Minibinder mutations against a putative glutamate 5-kinase from Paenibacillus

Target, a putative glutamate 5-kinase from an unclassified Paenibacillus (possibly one domain of it): MKKQWVSFHSQPQGSITVDEGAETALLTGGKSLLPAGIRGSEGDYHPGDVVEVRNLHQETIGRGVVNYAAWQVQAAAGLSSDEVRQRLDVSRIEVIHRDEWVPM

Starting binder, 83 residues: GLSEEELEREERKVISPETAELLLNIMETASERDMRSMYEYLQSLMRKAERRGVRRAQELLRRVIRRHNEIFRRRFGRPFRPQ

Computed backbone of the complex, before any changes:
Amino acid sequence: MKKQWVSFHSQPQGSITVDEGAETALLTGGKSLLPAGIRGSEGDYHPGDVVEVRNLHQETIGRGVVNYAAWQVQAAAGLSSDEVRQRLDVSRIEVIHRDEWVPM
Amino acid sequence: GLSEEELEREERKVISPETAELLLNIMETASERDMRSMYEYLQSLMRKAERRGVRRAQELLRRVIRRHNEIFRRRFGRPFRPQ
Repeated sequence: MKKQWVSFHSQPQGSITVDEGAETALLTGGKSLLPAGIRGSEGDYHPGDVVEVRNLHQETIGRGVVNYAAWQVQAAAGLSSDEVRQRLDVSRIEVIHRDEWVPM
Repeated sequence: GLSEEELEREERKVISPETAELLLNIMETASERDMRSMYEYLQSLMRKAERRGVRRAQELLRRVIRRHNEIFRRRFGRPFRPQ
């Protein structure tokens, strides 16, 4: 299962900071991480890499497999899905899909 | 002809000046692999601008691509190779 693999076998290549709404959606809502909820990015990562996800207090709330490179996350942070589709050439709108996310 | 407002709207359908500035800032810390990925993206936007005949976007993209190559040479000590 991708979730177990994410938890145990990858050293995170960086981190993504999310706002309170995205934190709630990830921890309690079973939802994917979208660009609109992103507030920061650290590290050099690419699609398929594992990153830590942190809240606004820099507390790690989980890990996930990203569908974006670090530069794409930086360019997309805070944008709506429509804005991202208009401005960037991303294959998926979910920065981290709910099926590839593990809360911690 | 098109008004200034209409020209800006057509340009923004390809790339806004704000997005261009953001990308240039990101290039200052992007990895070499990401610099290549960003170059490929800029080229795809240039093809879009050319297909749509949006001259303002073409001009902006030429400047951003030139700056990409300059930033790459400064940061990595060699010219950027498109291939």

The site on the target comprises Ala70, Trp71, Gln74, Ala75, Gln86 and Arg87 in helices, and Asp44, Tyr45, His46, Ala69, Leu88 and Asp89 in loops. The starting binder meets it with Leu22, Leu23 and Ile26 from helix 2, Ser31 from a loop, and Arg33, Asp34, Ser37, Met38 and Tyr41 from helix 3. All structures and effects on binding here are computed, and none has been tested experimentally.

Mutations are always in the binder. Each variant is made from, and compared with, the template, meaning the best design up to that point.

Variant 1. Valine in place of Leu23, modeled against the target, gives a gain in affinity. Leucine packs against the target's Trp71, whereas the shorter valine has no lasting contact with the target, so the contacts do not explain the gain. This variant becomes the template.

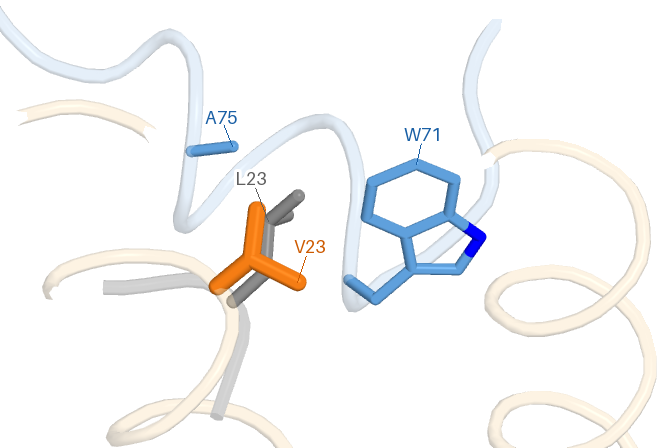
Valine in place of Leu23 near target Trp71 and Ala75, with the old side chain in gray, the new one in orange and target residues in blue. These views use one predicted model apiece and draw its polar contacts as dashes; only those that persist from model to model count as bonds in the text.

Variant 2. With isoleucine in place of Met38, the binder is predicted to bind much worse. Both side chains lie against the target's Trp71, and the binder's Tyr41 even adds a contact with target Asp89. The contacts leave the loss unexplained, though a stiff, branched isoleucine may fit the ring less well than a flexible methionine. Met38 stays.

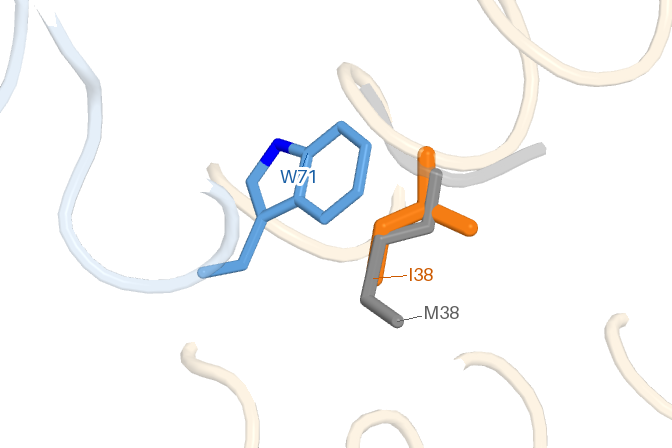
Isoleucine in place of Met38, with target Trp71.

Variant 3. According to the prediction, glutamate in place of Asp34 and glycine in place of Ser37 make the binder far worse at holding the target. In the template, Asp34 rests against target Trp71 and hydrogen-bonds to its backbone, while Ser37 also hydrogen-bonds to that residue. The variant cannot be placed reliably on the target. Glutamate may be too long, and glycine gives up the hydroxyl and tends to loosen a helix, so either could be responsible. Neither is kept.

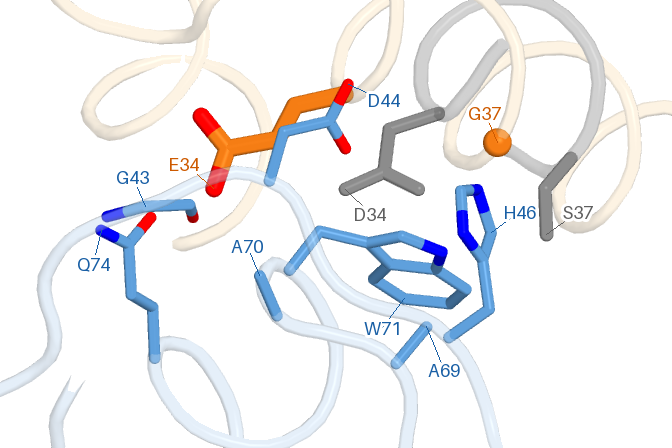
Glutamate in place of Asp34 and glycine in place of Ser37, with target residues including Asp44, His46 and Trp71.

Variant 4. Histidine in place of Tyr41 greatly weakens predicted binding. Tyrosine lies against the target's Trp71 and Leu88 and hydrogen-bonds to the backbone of its Arg87. With histidine, the model finds no convincing bound arrangement. The smaller, more polar ring probably cannot both cover the nonpolar surface and reach the backbone. The template is unchanged.

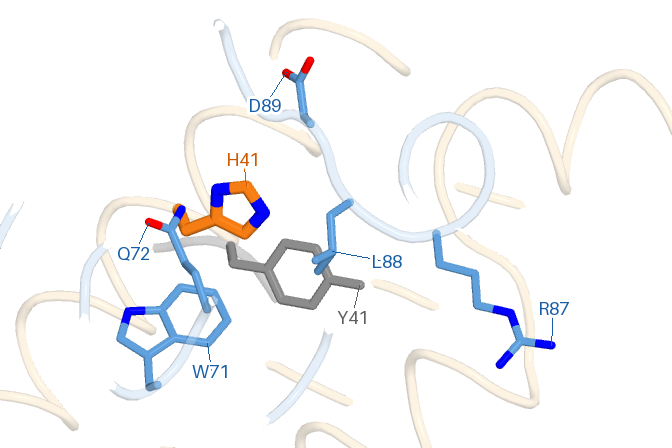
Histidine in place of Tyr41, with target Trp71, Gln72, Arg87, Leu88 and Asp89.

Variant 5. Asparagine in place of Asp34, together with leucine in place of Ser37, is expected to weaken binding severely. Asparagine removes a negative charge close to the target's Asp44, which might seem helpful, yet the binder's position becomes uncertain. Both original residues hydrogen-bond to target Trp71, and leucine brings bulk without a hydroxyl. The two effects cannot be separated, and both mutations are dropped.

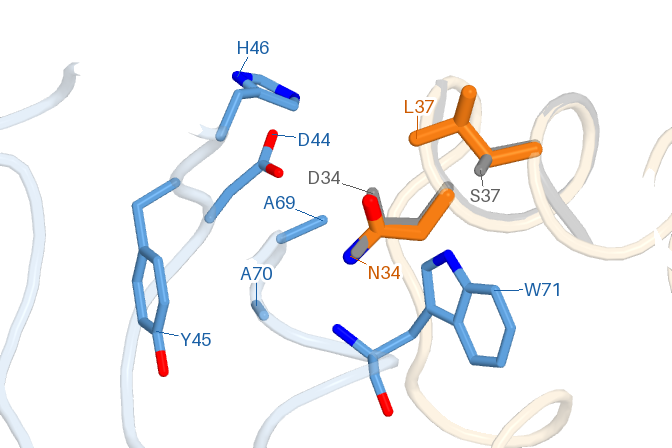
Asparagine in place of Asp34 and leucine in place of Ser37, laid onto the template's pose near target Asp44, His46 and Trp71.

Variant 6. Glycine in place of Tyr41 shows a large computed loss in affinity, and no dependable complex emerges. Glycine has no side chain to cover the target's Trp71 and Leu88 or to reach the backbone of its Arg87. As with histidine, the result suggests a need for a large ring here. Tyr41 stays.

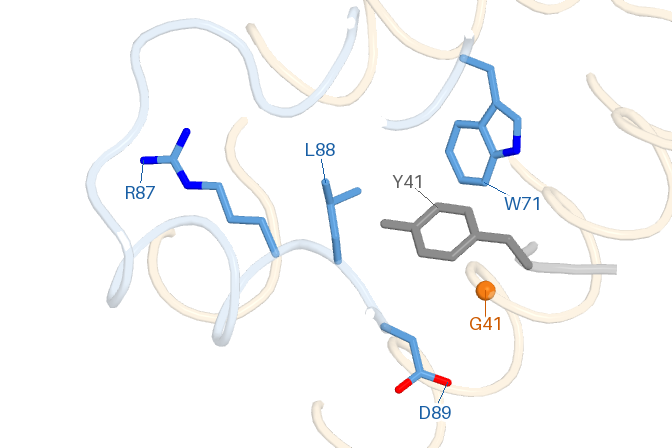
Glycine in place of Tyr41, with target Trp71, Arg87, Leu88 and Asp89.

Variant 7. If phenylalanine is put in place of Val23 and tryptophan in place of Tyr41, the binder is predicted to bind better. Where valine has no steady contact, phenylalanine reaches the target's Trp71, Arg87 and Leu88. Tryptophan keeps tyrosine's packing and backbone hydrogen bond and also touches target Asp89. Elsewhere in the binder, Thr19 now meets and hydrogen-bonds to target Arg87, and Ser37 settles against Trp71. The two rings plausibly fill the interface more completely, though neither can be credited alone. Both enter the template.

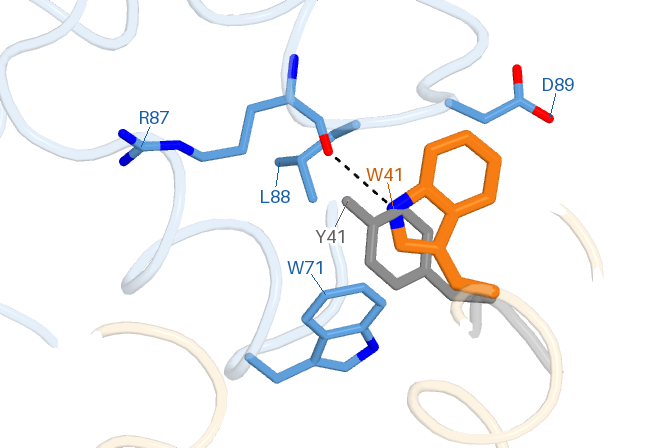
Tryptophan in place of Tyr41, with target Trp71, Arg87, Leu88 and Asp89.

Variant 8. In the model, tyrosine in place of Ser31 leaves the binder much worse at holding the target. The loop serine hydrogen-bonds to the target's Asp44, while tyrosine only leans against it. Tyrosine also has a hydroxyl, but presumably carries it too far out to make the same bond. Ser31 is retained.

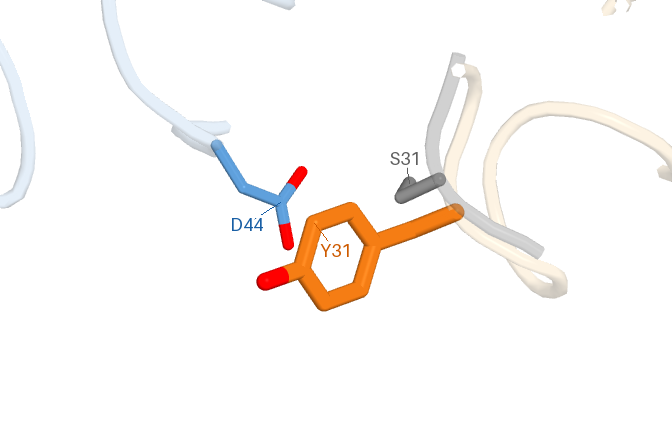
Tyrosine in place of Ser31, with target Asp44.

Variant 9. Leucine in place of Phe23, with glutamate in place of Gln43, sharply weakens modeled binding. Leucine keeps the contact with target Trp71 but misses Arg87 and Leu88. The binder's Thr19 and Trp41 lose their hydrogen bonds to Arg87, and Ser37 no longer packs against Trp71. Neither residue at binder position 43 has a steady target contact, so losing the ring is the likelier cause, although the added charge may contribute. The template stands.

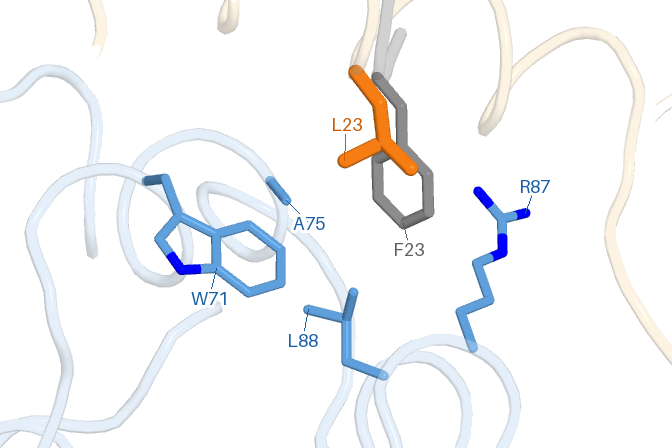
Leucine in place of Phe23, with target Trp71, Ala75, Arg87 and Leu88.

Variant 10. The expectation is that leucine in place of Ser37 and glutamate in place of Trp41 weaken binding greatly. The model cannot settle on a position for this binder. Glutamate would put a charge where a ring covers the target's Trp71 and Leu88, close to its acidic Asp89, and leucine cannot make serine's hydrogen bond to Trp71. Either could do the damage, and neither is carried forward.

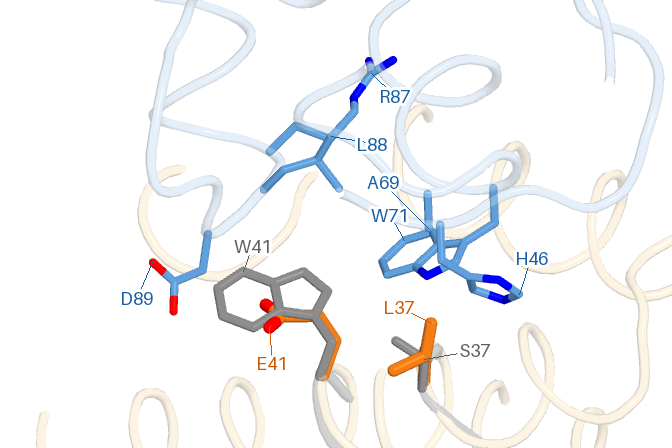
Glutamate in place of Trp41 and leucine in place of Ser37, laid onto the template's pose near target His46, Trp71, Leu88 and Asp89.

Variant 11. Leucine in place of Asp34, modeled against the target, brings a large loss in affinity and no reliable complex. In this template, aspartate hydrogen-bonds to both the target's His46 and the backbone of its Trp71. Leucine is similar in size but has no polar group. Those bonds appear to matter more than any repulsion from target Asp44, and Asp34 stays.

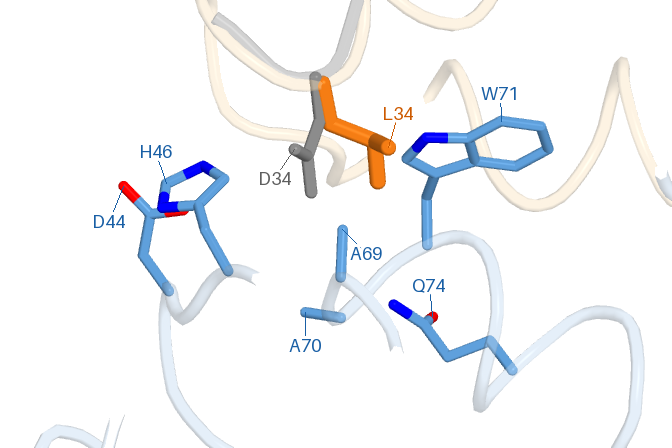
Leucine in place of Asp34, laid onto the template's pose near target Asp44, His46 and Trp71.

Variant 12. With methionine in place of Lys13 and glutamine in place of Met38, the binder is expected to bind far worse, and its placement is uncertain. Lys13, in helix 1, only grazes the target's Gln86, whereas Met38 lies against target Trp71. A polar amide on that ring is the more likely problem, but the pair does not prove it. Both are discarded.

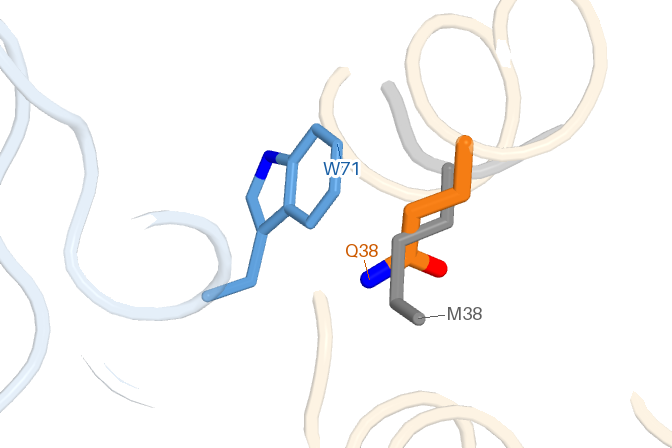
Glutamine in place of Met38, with target Trp71.

Variant 13. According to the prediction, glutamate in place of Thr19 and tyrosine in place of Ser37 make the binder much worse at holding the target. No credible bound arrangement is found. Threonine hydrogen-bonds to the target's Arg87, with which glutamate could in principle pair. Tyrosine, however, may be too bulky for serine's spot against target Trp71, so this variant says little about glutamate alone. The template is unchanged.

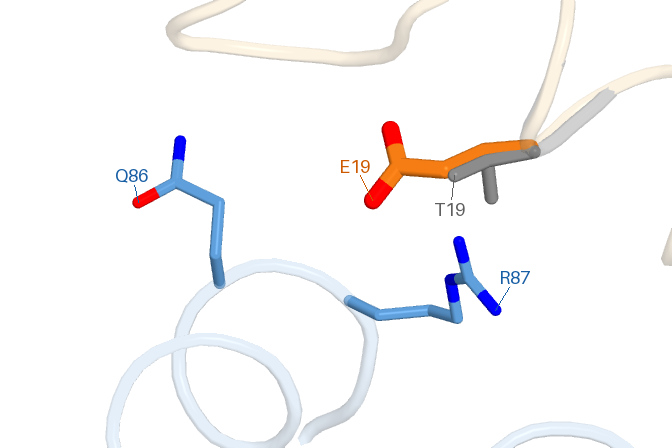
Glutamate in place of Thr19, laid onto the template's pose near target Gln86 and Arg87.

Variant 14. Aspartate in place of Thr19, with tyrosine in place of Trp41, improves predicted binding. Aspartate stays against the target's Arg87 and trades threonine's hydrogen bond for a salt bridge. Tyrosine matches tryptophan's contacts with target Trp71, Leu88, Asp89 and the Arg87 backbone. The new charge pair is a plausible source of the gain, although it is not tested alone. This variant becomes the template.

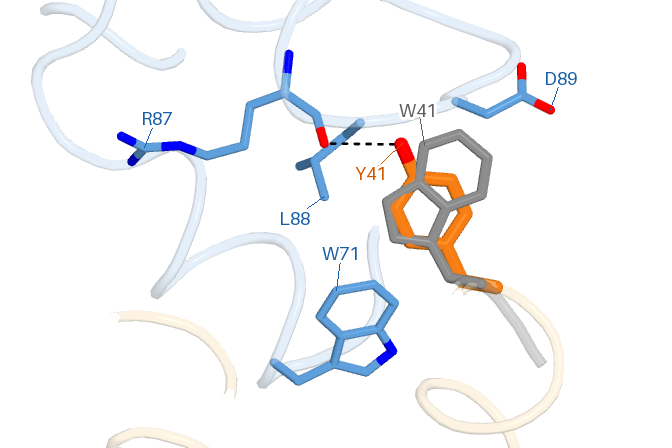
Tyrosine in place of Trp41, with target Trp71, Arg87, Leu88 and Asp89.

Variant 15. Methionine in place of Ile26 and serine in place of Thr29 are expected to weaken binding substantially. Ile26 nestles against the target's Trp71, Gln74 and Ala75, while Thr29 just brushes Gln74. The variant has no well-defined position on the target. Isoleucine's compact shape may be what that surface needs, though a share for serine cannot be excluded. Neither mutation is kept.

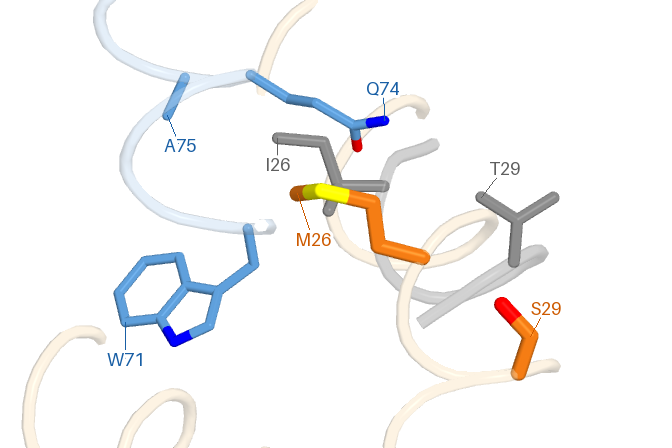
Methionine in place of Ile26 and serine in place of Thr29, with target Trp71, Gln74 and Ala75.

Variant 16. Glutamate in place of Ile26 gives a large computed loss in affinity, with no trustworthy model of the complex. Isoleucine's packing against the target's Trp71, Gln74 and Ala75 would pass to a carboxylate, which is probably costly to bury on this uncharged surface. Ile26 stays.

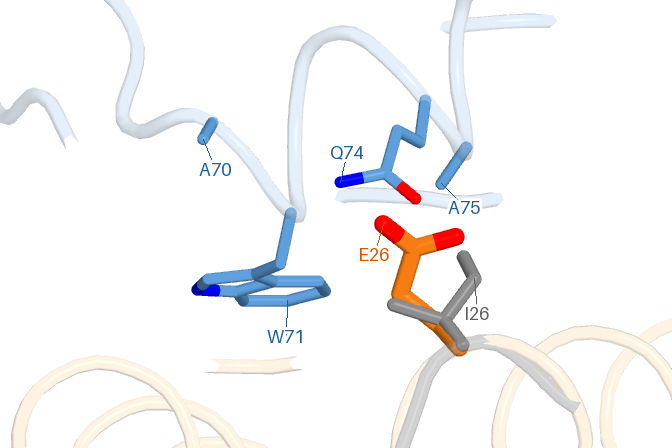
Glutamate in place of Ile26, laid onto the template's pose near target Ala70, Trp71, Gln74 and Ala75.

Variant 17. If tyrosine is put in place of Leu22 and histidine in place of Arg33, the binder is predicted to bind much worse. Leu22 touches the target's Ala75 and Arg87, and Arg33 lies along target His46 and hydrogen-bonds to it. The model cannot place the variant with confidence. Tyrosine may crowd its site, histidine may fall short of His46, or both. The template stands.

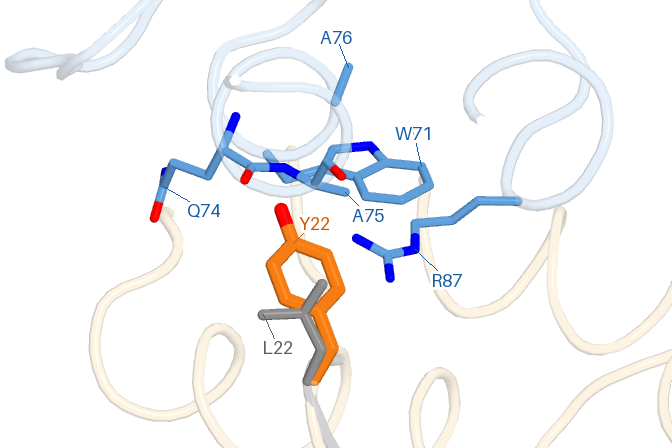
Tyrosine in place of Leu22, laid onto the template's pose near target Trp71, Ala75 and Arg87.

Variant 18. In the model, histidine in place of Asp19 and tyrosine in place of Arg33 leave the binder far worse at holding the target, with no clear bound position. Histidine lacks the negative charge that pairs with target Arg87, and tyrosine may not reproduce arginine's hydrogen bond to target His46. Their separate costs are unknown, and neither is adopted.

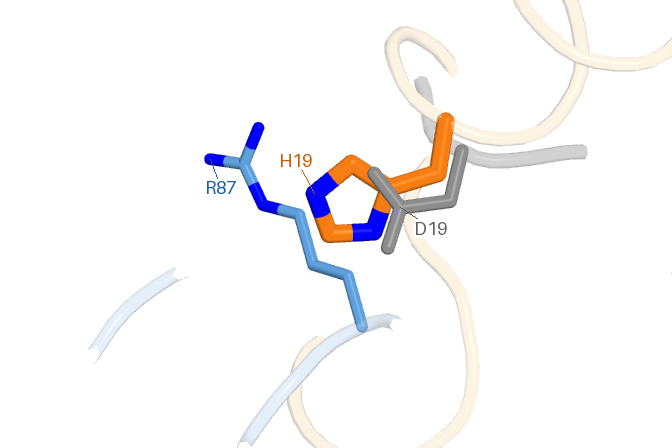
Histidine in place of Asp19, with target Arg87.

The best design overall is variant 14, which has a confidently modeled interface and is predicted to bind far better than the start. Its net changes are aspartate in place of Thr19 and phenylalanine in place of Leu23.

Final binder: GLSEEELEREERKVISPEDAELFLNIMETASERDMRSMYEYLQSLMRKAERRGVRRAQELLRRVIRRHNEIFRRRFGRPFRPQ

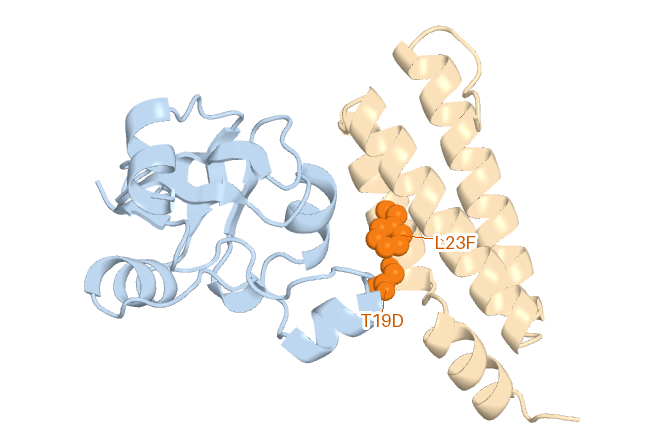
The whole final complex, with the target in pale blue, the binder in pale orange and side chains that differ from the start as orange spheres.

The predictions favor a binder that surrounds the target's Trp71 and extends to its Arg87 and Leu88. On the binder, that means phenylalanine at 23, a large aromatic able to donate a hydrogen bond at 41 (tyrosine or tryptophan), and nonpolar packing from Ile26 and Met38. The favored polar contacts are Asp19 with target Arg87, Ser31 with target Asp44, Asp34 with target His46 and the Trp71 backbone, and Ser37 with target Trp71. Leu22 and Arg33 are also best kept, although the evidence for them, as for Asp19, Phe23 and Ser37, comes from paired mutations.

The predictions argue against small side chains at 41, a charge at 26, bulk at 31 and probably 37, and a nonpolar residue at 34, despite the like charge nearby. Even a conservative swap such as isoleucine in place of Met38 is disfavored, so side-chain shape appears to matter here as well as chemical class.